Designing an antibody around a target tryptophan

A tryptophan sits on a strand of the DUF3168 domain-containing protein from Rhodococcus, offering a broad ring to pack against and an NH group for hydrogen bonding. This protein is our target, and the binder is an antibody Fv. All structures and binding outcomes here come from computation, not measurement.

Target sequence: MRVTTLLFARWVAEVAEVKPRSALAVAYAATMTLVPPGVKVATRVPNPRPKKLVRISRIGGTRSNPVTDQAVLLFECWASSDIEAEELANHVVDSLPSIRGRWFDGSFIRHWRLTFGPVDHPDESNQARFQFQGELLIKIG

Starting binder: VH: EVQLQQSGPELVKPGASVKISCKASGYTFTSYFIHWVKQSHGKSLEWVGYTYTYDGDTGYNQKFKSKATLTLDNSSRTAYMELRSLTSEDSAVYYCVRFSSNKSLPGLLYWGQGTTLTVSS VL: DIKMTQSPSSMYASLGERVTITCKASQGISNYLSWFQQKPGKSPKTLIYRASNLFDGVPSRFSGSGSGQDYSLTISSLEYEDMGIYYCLQDQQVPYTFGAGTKLELK

Modelled complex:
């Protein structure tokens, strides 16, 4: 009993050393380092919505192994006008490659790739929004 | 106790290759990055690259990409660095280092004892 | 590559004195900064990681502080065994880069 309990506790602790991380949380933290002053980053649209906002959501991807997550992320960029929203989206798109090779807590950003956009996609209230998608590859370690 | 035991000193001729080993004990080998660091002249420190022991993924400092090859053998809990086409500029002490704490906080934390490489004609 | 500028390059200090060594990164590194001590003929020993975390077995007289680009290692009361060379390292982003070192000698 005690030996089995001790081995189980040790096994659980060793498995816990390889702990999954949220690719969404990693993308949030990384994007916070990239946006200009006055731009809010969020995973849900705040109420009231800020005039300049980048919302990040996970829309797909797979865990290719227990330490590798290949996340497909959607970025939605709001601003006061279509021109400003496009400029914000372009800024984030141009800045995202710089996160490659960075650590965010227990996650290493192995790669980032833009896969779609930016595109003009107004929200249901006809507010200016551009959006884009990309793949984030992280290693947990 | 976490320990990284490196292979012994090497005295080699220019143009040869050498393979430095780093044997790990006291922790779950497959859960951590192993990094390699070069120390020239007993002072200057340079990061060479890493191997993630879980899946064998490697990353290199561009400066060393044509010089070093990082490999591993999980069954013996050993990481390797091969240095090829040796010149006197490769004479240095080379360290393997386990990255991250037991709580997944980043850092070069557990250093091997070092392997002295002397390239001499 | 992130450049790490370490100051001073060498210093003399007396036993019991408070010692401070600084390290400046060429860009913000979000507290991904480590400090190592190295004695002649020995491997580096990690003192501090993530700017302020004391590594296991390191005496409490060692502490780290700073943020952004500017970081410091402090020894609150210097002991004889603290002589050696001290290095900083940024490990936020590959390639990882080291300071040039600070040699600490007994006055």
């Amino acid at each position: 009993m005690r030996v089995t309990t001790l081995l189980f506790a040790r096994w659980v602790a060793e498995v816990a050393e390889v702990k999954p991380r949220s690719a969404l949380a990693v993308a949030y933290a990384a994007t916070m380092t990239l946006v200009p002053p006055g731009v809010k980053v969020a995973t849900r649209v705040p109420n009231p919505r800020p005039k300049k906002l980048v919302r990040i959501s996970r829309i797909g991807g797979t865990r290719s192994n227990p330490v590798t997550d290949q996340a497909v992320l959607l970025f939605e960029c709001w601003a006061s006008s279509d021109i400003e929203a496009e400029e914000l989206a372009n800024h984030v798109v141009d800045s995202l490659p710089s996160i490659r090779g960075r650590w965010f807590d227990g996650s290493f950003i192995r790669h980032w790739r833009l896969t779609f956009g930016p595109v003009d996609h107004p929200d249901e209230s006809n507010q200016a929004r551009f959006q884009f998608q990309g793949e984030l590859l992280i290693k947990i370690g | 106790e976490v320990q990284l035991q490196q292979s012994g000193p090497e005295l080699v001729k220019p143009g040869a290759s050498v393979k430095i080993s780093c044997k790990a004990s006291g922790y779950t080998f497959t859960s951590y990055f192993i990094h390699w660091v070069k120390q020239s002249h007993g002072k200057s420190l340079e990061w060479v690259g890493y191997t993630y022991t879980y899946d064998g993924d490697t990353g290199y400092n561009q400066k060393f990409k044509s010089k070093a090859t990082l490999t591993l053998d999980n069954s013996s809990r050993t990481a390797y660095m091969e240095l090829r086409s040796l010149t006197s500029e490769d004479s240095a002490v080379y360290y393997c280092v386990r990255f991250s704490s037991n709580k997944s906080l980043p850092g070069l934390l557990y250093w091997g004892q070092g392997t002295t490489l002397t390239v001499s004609s | 590559d992130i450049k790490m500028t370490q100051s001073p390059s060498s210093m003399y200090a007396s036993l019991g004195e408070r010692v401070t060594i600084t390290c400046k990164a060429s860009q913000g590194i979000s507290n991904y900064l480590s400090w190592f001590q190295q004695k002649p003929g020995k491997s580096p020993k990690t003192l501090i990681y993530r700017a302020s975390n004391l590594f296991d077995g390191v005496p409490s007289r060692f502490s780290g502080s700073g943020s952004g680009q500017d970081y410091s290692l402090t020894i609150s009361s210097l002991e004889y065994e603290d002589m050696g060379i001290y290095y900083c390292l940024q490990d936020q982003q590959v390639p990882y880069t080291f300071g040039a070192g600070t040699k600490l000698e007994l006055k």

Numbering is sequential along each chain. Binder residues are marked VH or VL, and unmarked residues belong to the target.

The tryptophan, Trp103, initially meets VH Phe33, VH Phe99, VH Pro106, VL Tyr32 and VL Tyr96. Nearby, VH aspartates pair with Arg110 and Lys139. Each candidate is compared with the reference, the best design so far.

Is VH Ser31Asn + Ser100Asn an improvement over the starting design? No, it is a predicted step backward. VH position 31, in CDR-H1, has no lasting contact either way, and VH Asn100 in CDR-H3 only grazes Trp103. Meanwhile, VL Tyr32 and VL Gln93 lose hydrogen bonds to the target backbone, suggesting an indirect cost.

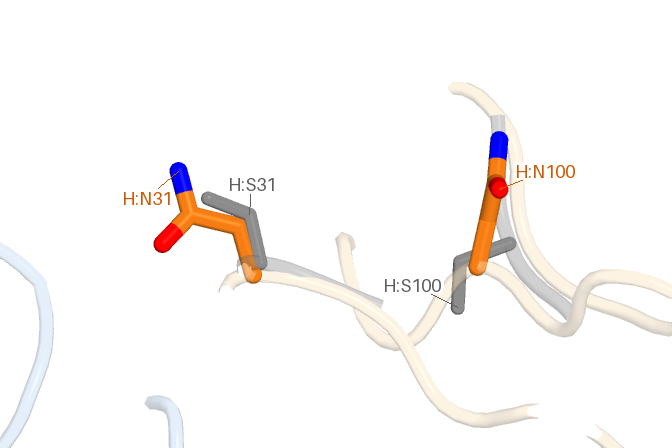
VH Ser31Asn + Ser100Asn with the old binder overlaid on the new pose, old side chains gray and new ones orange; target residues, blue in other close-ups, are too distant to draw. Here and below, any dashes link polar atoms that lie close in one sampled model; the discussion ignores those that don't recur across predictions.

Is VH Asn102Ser + Lys103Pro + Ser104Thr a gain, a loss or neutral? A large predicted loss. This stretch of CDR-H3 only brushes the target around Glu17 in the reference, yet the candidate has no reliable pose. Proline may restrict the loop's shape, but the contacts do not explain the result.

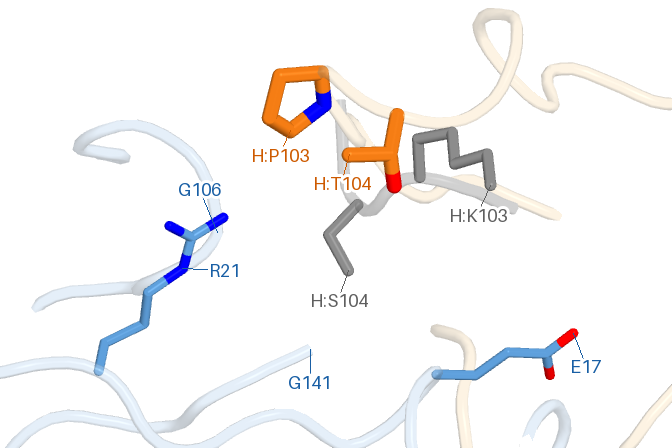
VH Lys103Pro + Ser104Thr on the reference pose, with target Glu17, Arg21, Gly106 and Gly141.

If we ordered VH Phe99Glu + Ser100Asp + Leu105Val, should we expect better or worse binding? Better; predicted binding improves. VH Glu99 lies against Trp103 as the phenylalanine did, so that contact does not require a ring. The other two CDR-H3 positions remain without steady contacts, and a shift in pose takes VH Tyr54 off Pro66. None of this clearly explains the gain. This candidate becomes the reference.

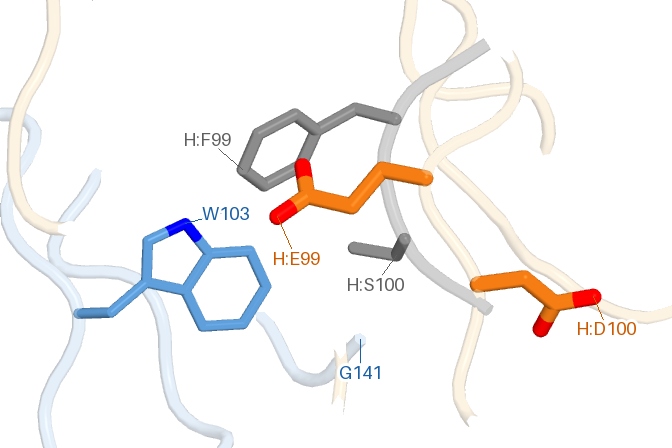
VH Phe99Glu + Ser100Asp with target Trp103 and Gly141.

What does VH Phe29Glu + VL Val94Trp do to affinity? It lowers predicted affinity sharply. The CDR-H1 replacement gives up packing against Arg10. In CDR-L3, tryptophan still touches Gly101 and Phe108 and adds Arg100, but loses valine's backbone hydrogen bond with Gly101. The binder adopts a different pose, perhaps to accommodate the larger side chain.

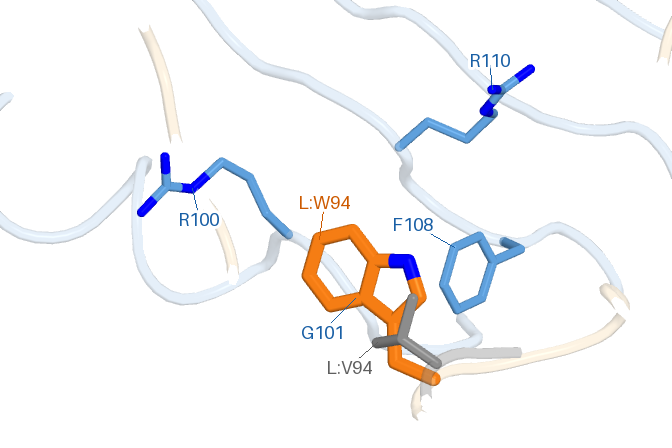
VL Val94Trp with target Arg100, Gly101, Phe108 and Arg110, the old binder overlaid on the new pose.

Does VH Thr30Val + Ser31Asp + Ser101Thr retain, exceed or fall short of the reference's binding? It is predicted to fall short. In CDR-H1, VH position 30 loses a faint contact with Glu14, while VH position 31 brushes Val18 instead of Val67 and Gly141. The pose shifts, and VH Thr101 packs against Trp103 and Gly141, where serine only skimmed the latter. With packing gained, the contacts leave the decline unexplained.

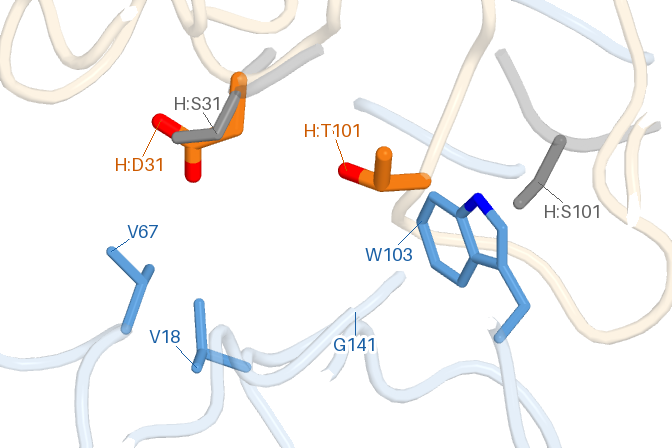
VH Ser31Asp + Ser101Thr with target Val18, Val67, Trp103 and Gly141, the old binder overlaid on the new pose.

Would VH Tyr52Trp + VL Tyr96Trp tighten or loosen the grip? The prediction is a much looser grip, with no dependable pose. In the reference, VH Tyr52 rests against Val67 and Lys139 and hydrogen-bonds to the Ile140 backbone, while VL Tyr96 bonds to Trp103. Tryptophan is bulkier and lacks the hydroxyl, so either replacement could spoil the fit.

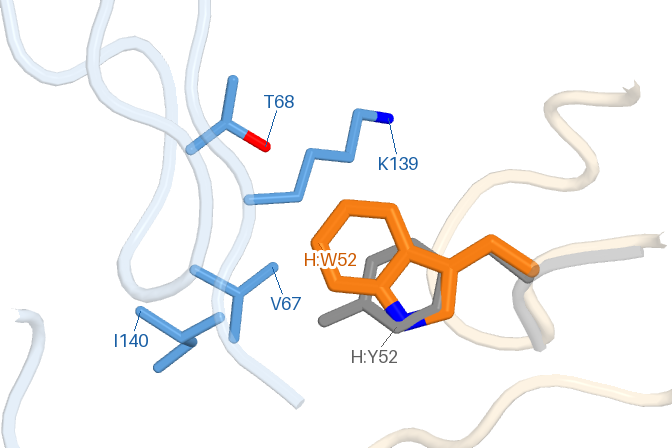
VH Tyr52Trp on the reference pose, with target Val67, Thr68, Lys139 and Ile140.

Does VH Tyr54Phe + VH Asp57Asn + VL Gln92Arg improve on the reference? No, it is a large predicted step backward, and its placement is uncertain. In the reference, VH Tyr54 covers Asn65 and Val67, VH Asp57 forms salt bridges with Arg110 and Lys139, and VL Gln92 meets Arg102 and the Trp103 backbone. Removing a negative charge and adding a positive one probably suits this basic surface poorly.

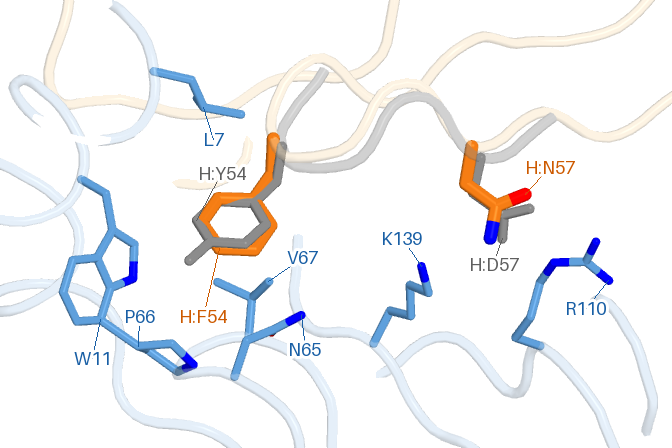
VH Tyr54Phe + Asp57Asn on the reference pose, with target residues including Asn65, Val67, Arg110 and Lys139.

Should VH Tyr50Gln + Tyr54Ser + Asp55Ala count as a gain, a loss or neutral? A heavy computed loss, without a convincing pose. These CDR-H2 replacements remove a ring that meets Phe108 and hydrogen-bonds to Arg110, another that covers Asn65 and Val67, and a charge paired with Lys139. Their separate costs cannot be told apart.

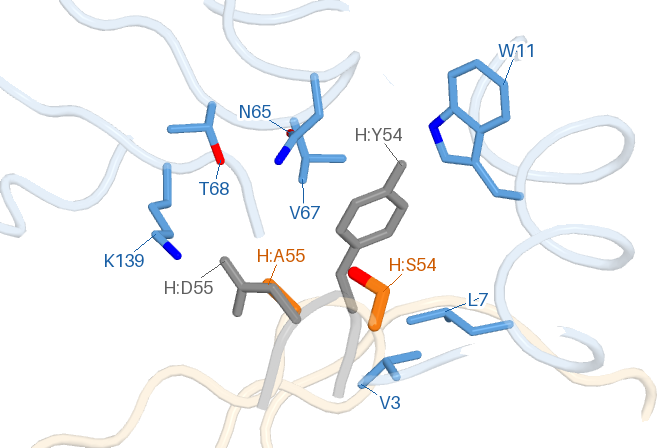
VH Tyr54Ser + Asp55Ala on the reference pose, with target residues including Asn65, Val67 and Lys139.

Would ordering VH Tyr54Phe + VL Arg50Lys + VL Val94Phe get us a better or worse binder? Much worse; predicted binding drops, and no trustworthy pose emerges. The first two replacements are conservative, keeping a ring near Val67 and a positive charge that only skims Asp105. Extra bulk where VL Val94 meets Gly101 and Phe108 is a plausible cause, echoing the earlier tryptophan, though neither was tested alone.

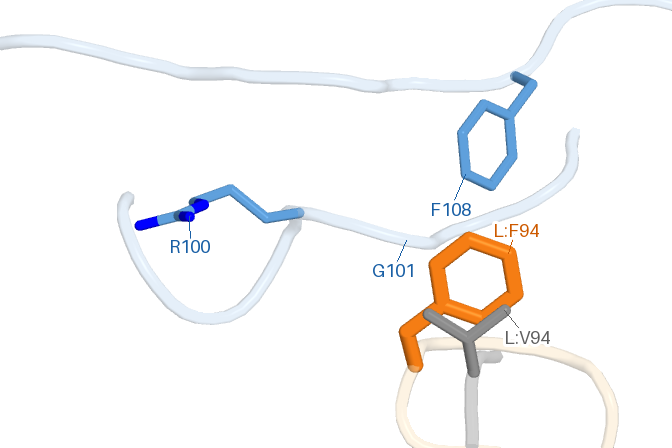
VL Val94Phe with target Arg100, Gly101 and Phe108.

How does VL Tyr32Phe + Val94Phe affect affinity? It lowers modelled affinity greatly and leaves the pose unresolved. In CDR-L1, VL Tyr32 leans on Trp103 and hydrogen-bonds to the Asp105 backbone, a bond phenylalanine's side chain cannot make. However, the bulky VL Phe94 is present again, so the missing hydroxyl cannot be singled out.

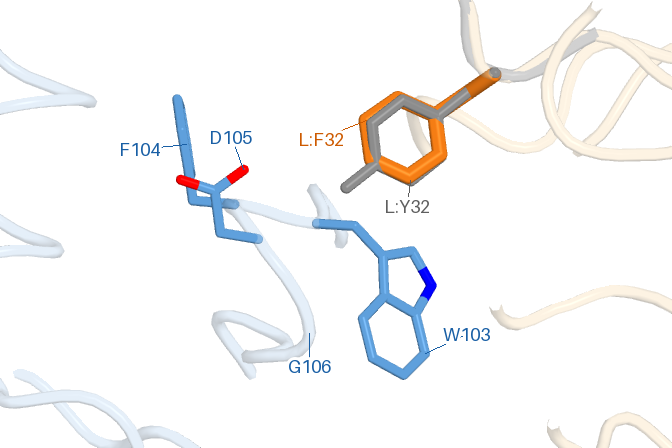
VL Tyr32Phe on the reference pose, with target Trp103, Phe104, Asp105 and Gly106.

Does VH Thr28Tyr + VL Gln93Trp match, exceed or fall short of the reference? It is predicted to fall far short, with no settled pose. VH Thr28 has no stable contact, but VL Gln93 hydrogen-bonds to Arg102 and the backbones of Ser98 and Arg100. Tryptophan probably cannot reproduce what that flexible amide does as both donor and acceptor.

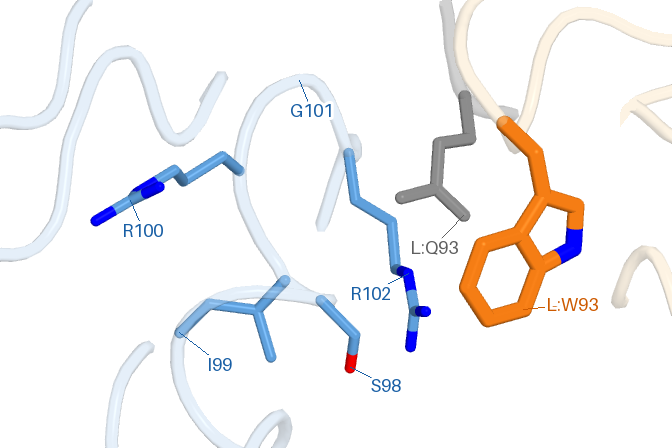
VL Gln93Trp on the reference pose, with target Ser98 through Arg102.

Would VH Thr28Ser + Tyr54Trp tighten or loosen the grip? Likely neither; predicted binding is about the same. VH position 28 remains unengaged, while VH Trp54 keeps Asn65 and trades Val67 for Trp11. As the pose shifts, VL Tyr32 moves its hydrogen bond from the Asp105 backbone to that of Gly106. A larger ring seems tolerated here, but the reference stays.

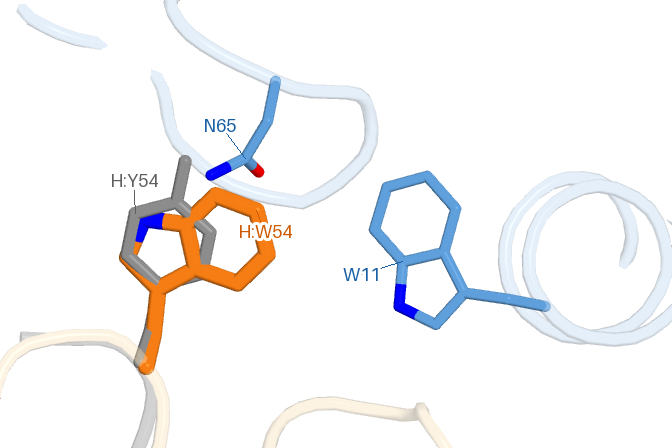
VH Tyr54Trp with target Trp11 and Asn65, the old binder overlaid on the new pose.

Is VH Pro106Arg + Leu109Ala an improvement? Yes, a predicted improvement. Neither CDR-H3 position holds a steady contact before or after, but the pose shifts, bringing VH Ser101 against Trp103 and VL Gln93 against Gly101. The replacements may let the loop settle differently. Both carry forward into the new reference.

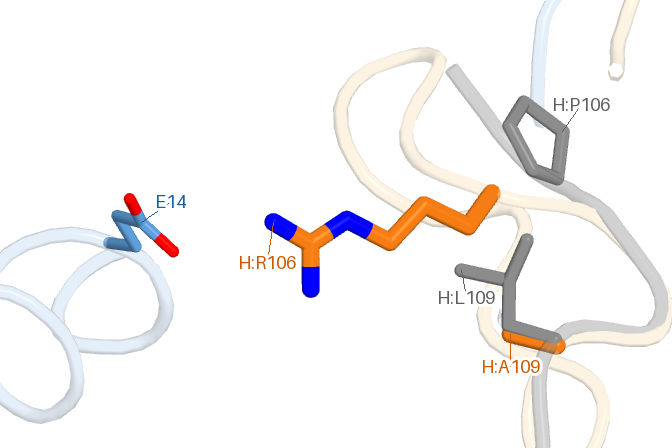
VH Pro106Arg + Leu109Ala with target Glu14, the old binder overlaid on the new pose.

Is VH Ile34Met + VH Ser104Thr + VL Tyr32Arg a gain, a loss or neutral? A computed gain. VL Arg32 preserves both the Trp103 packing and the bond to the Asp105 backbone, as suits a long side chain tipped with donors. VH Met34 stays out of contact, while VH Thr104 now brushes Val15, Ala16 and Val18. In the shifted pose, VH Asp55 pairs with Arg110, and VH Tyr52 leaves Val67 and Ile140 for Arg110. The credit cannot be divided, and all three replacements join the reference.

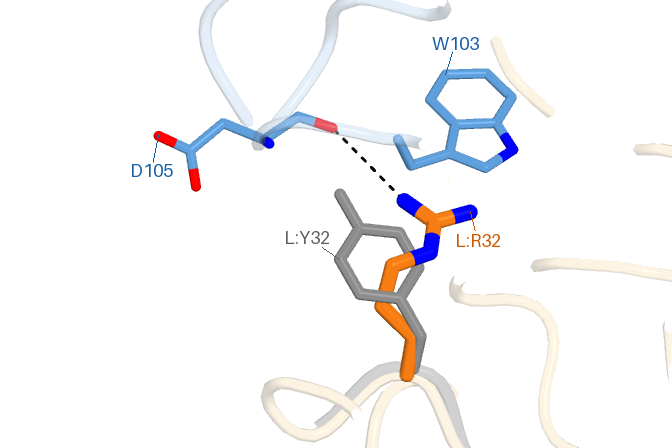
VL Tyr32Arg with target Trp103 and Asp105, the old binder overlaid on the new pose.

If we ordered VH Tyr52Asp + VL Arg32Ile, would it bind better or worse? Far worse, by prediction. VH Asp52 gains a salt bridge with Lys139 but gives up the ring's packing against Arg110. VL Ile32, shorter and without a side-chain donor, loses both Trp103 and Asp105. The pose shifts and VH Asp55 parts from Arg110, so the new charge pair appears to be poor compensation.

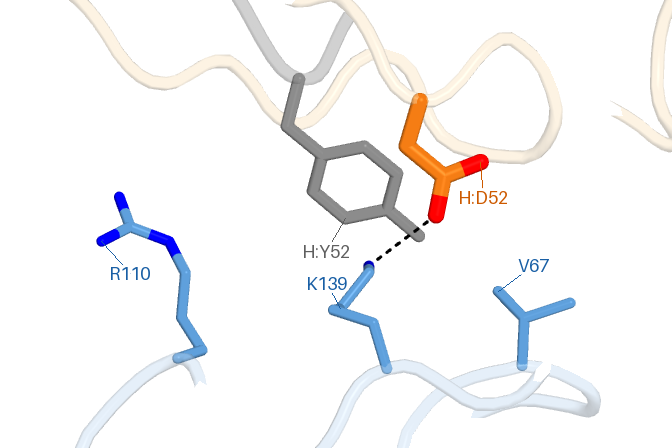
VH Tyr52Asp with target Val67, Arg110 and Lys139.

The best design overall combines VH Ile34Met + Phe99Glu + Ser100Asp + Ser104Thr + Leu105Val + Pro106Arg + Leu109Ala with VL Tyr32Arg. It is predicted to bind far better than the start, with a confidently modelled interface.

Final binder: VH: EVQLQQSGPELVKPGASVKISCKASGYTFTSYFMHWVKQSHGKSLEWVGYTYTYDGDTGYNQKFKSKATLTLDNSSRTAYMELRSLTSEDSAVYYCVREDSNKTVRGLAYWGQGTTLTVSS VL: DIKMTQSPSSMYASLGERVTITCKASQGISNRLSWFQQKPGKSPKTLIYRASNLFDGVPSRFSGSGSGQDYSLTISSLEYEDMGIYYCLQDQQVPYTFGAGTKLELK

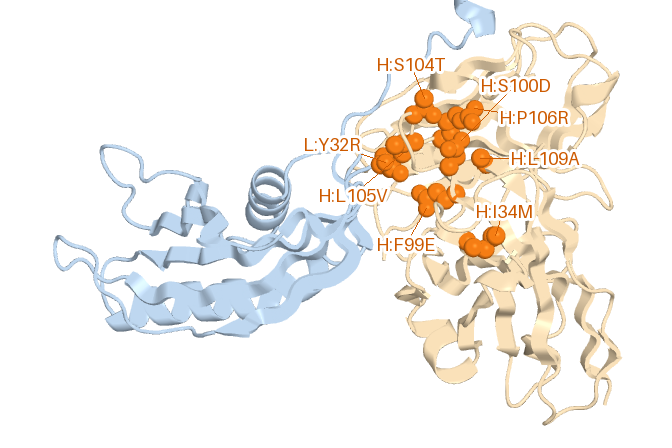
The final complex, with the target pale blue, the binder pale orange and side chains that differ from the start as orange spheres.

The predictions favor a binder that surrounds Trp103 with packing and hydrogen bonds, using VH Phe33, VH Ser101, VL Tyr96 and the backbone of VL Gln92. VL position 32 appears to need a side chain that both packs and donates a hydrogen bond, such as arginine or tyrosine. Beside Gly101 and Arg102, the favored residues are polar VL Gln93 and compact VL Val94.

In CDR-H2, the predictions favor VH Tyr50 against Phe108, VH Tyr52 against Arg110 and Lys139, tyrosine or tryptophan at VH position 54, and aspartates at VH positions 55 and 57 facing Arg110. CDR-H3 is worth varying even away from direct contacts, though results there go both ways. They argue against large rings at VL positions 93 and 94 and against stripping CDR-H2 of its rings or negative charges, with the caution that every replacement was tested alongside others.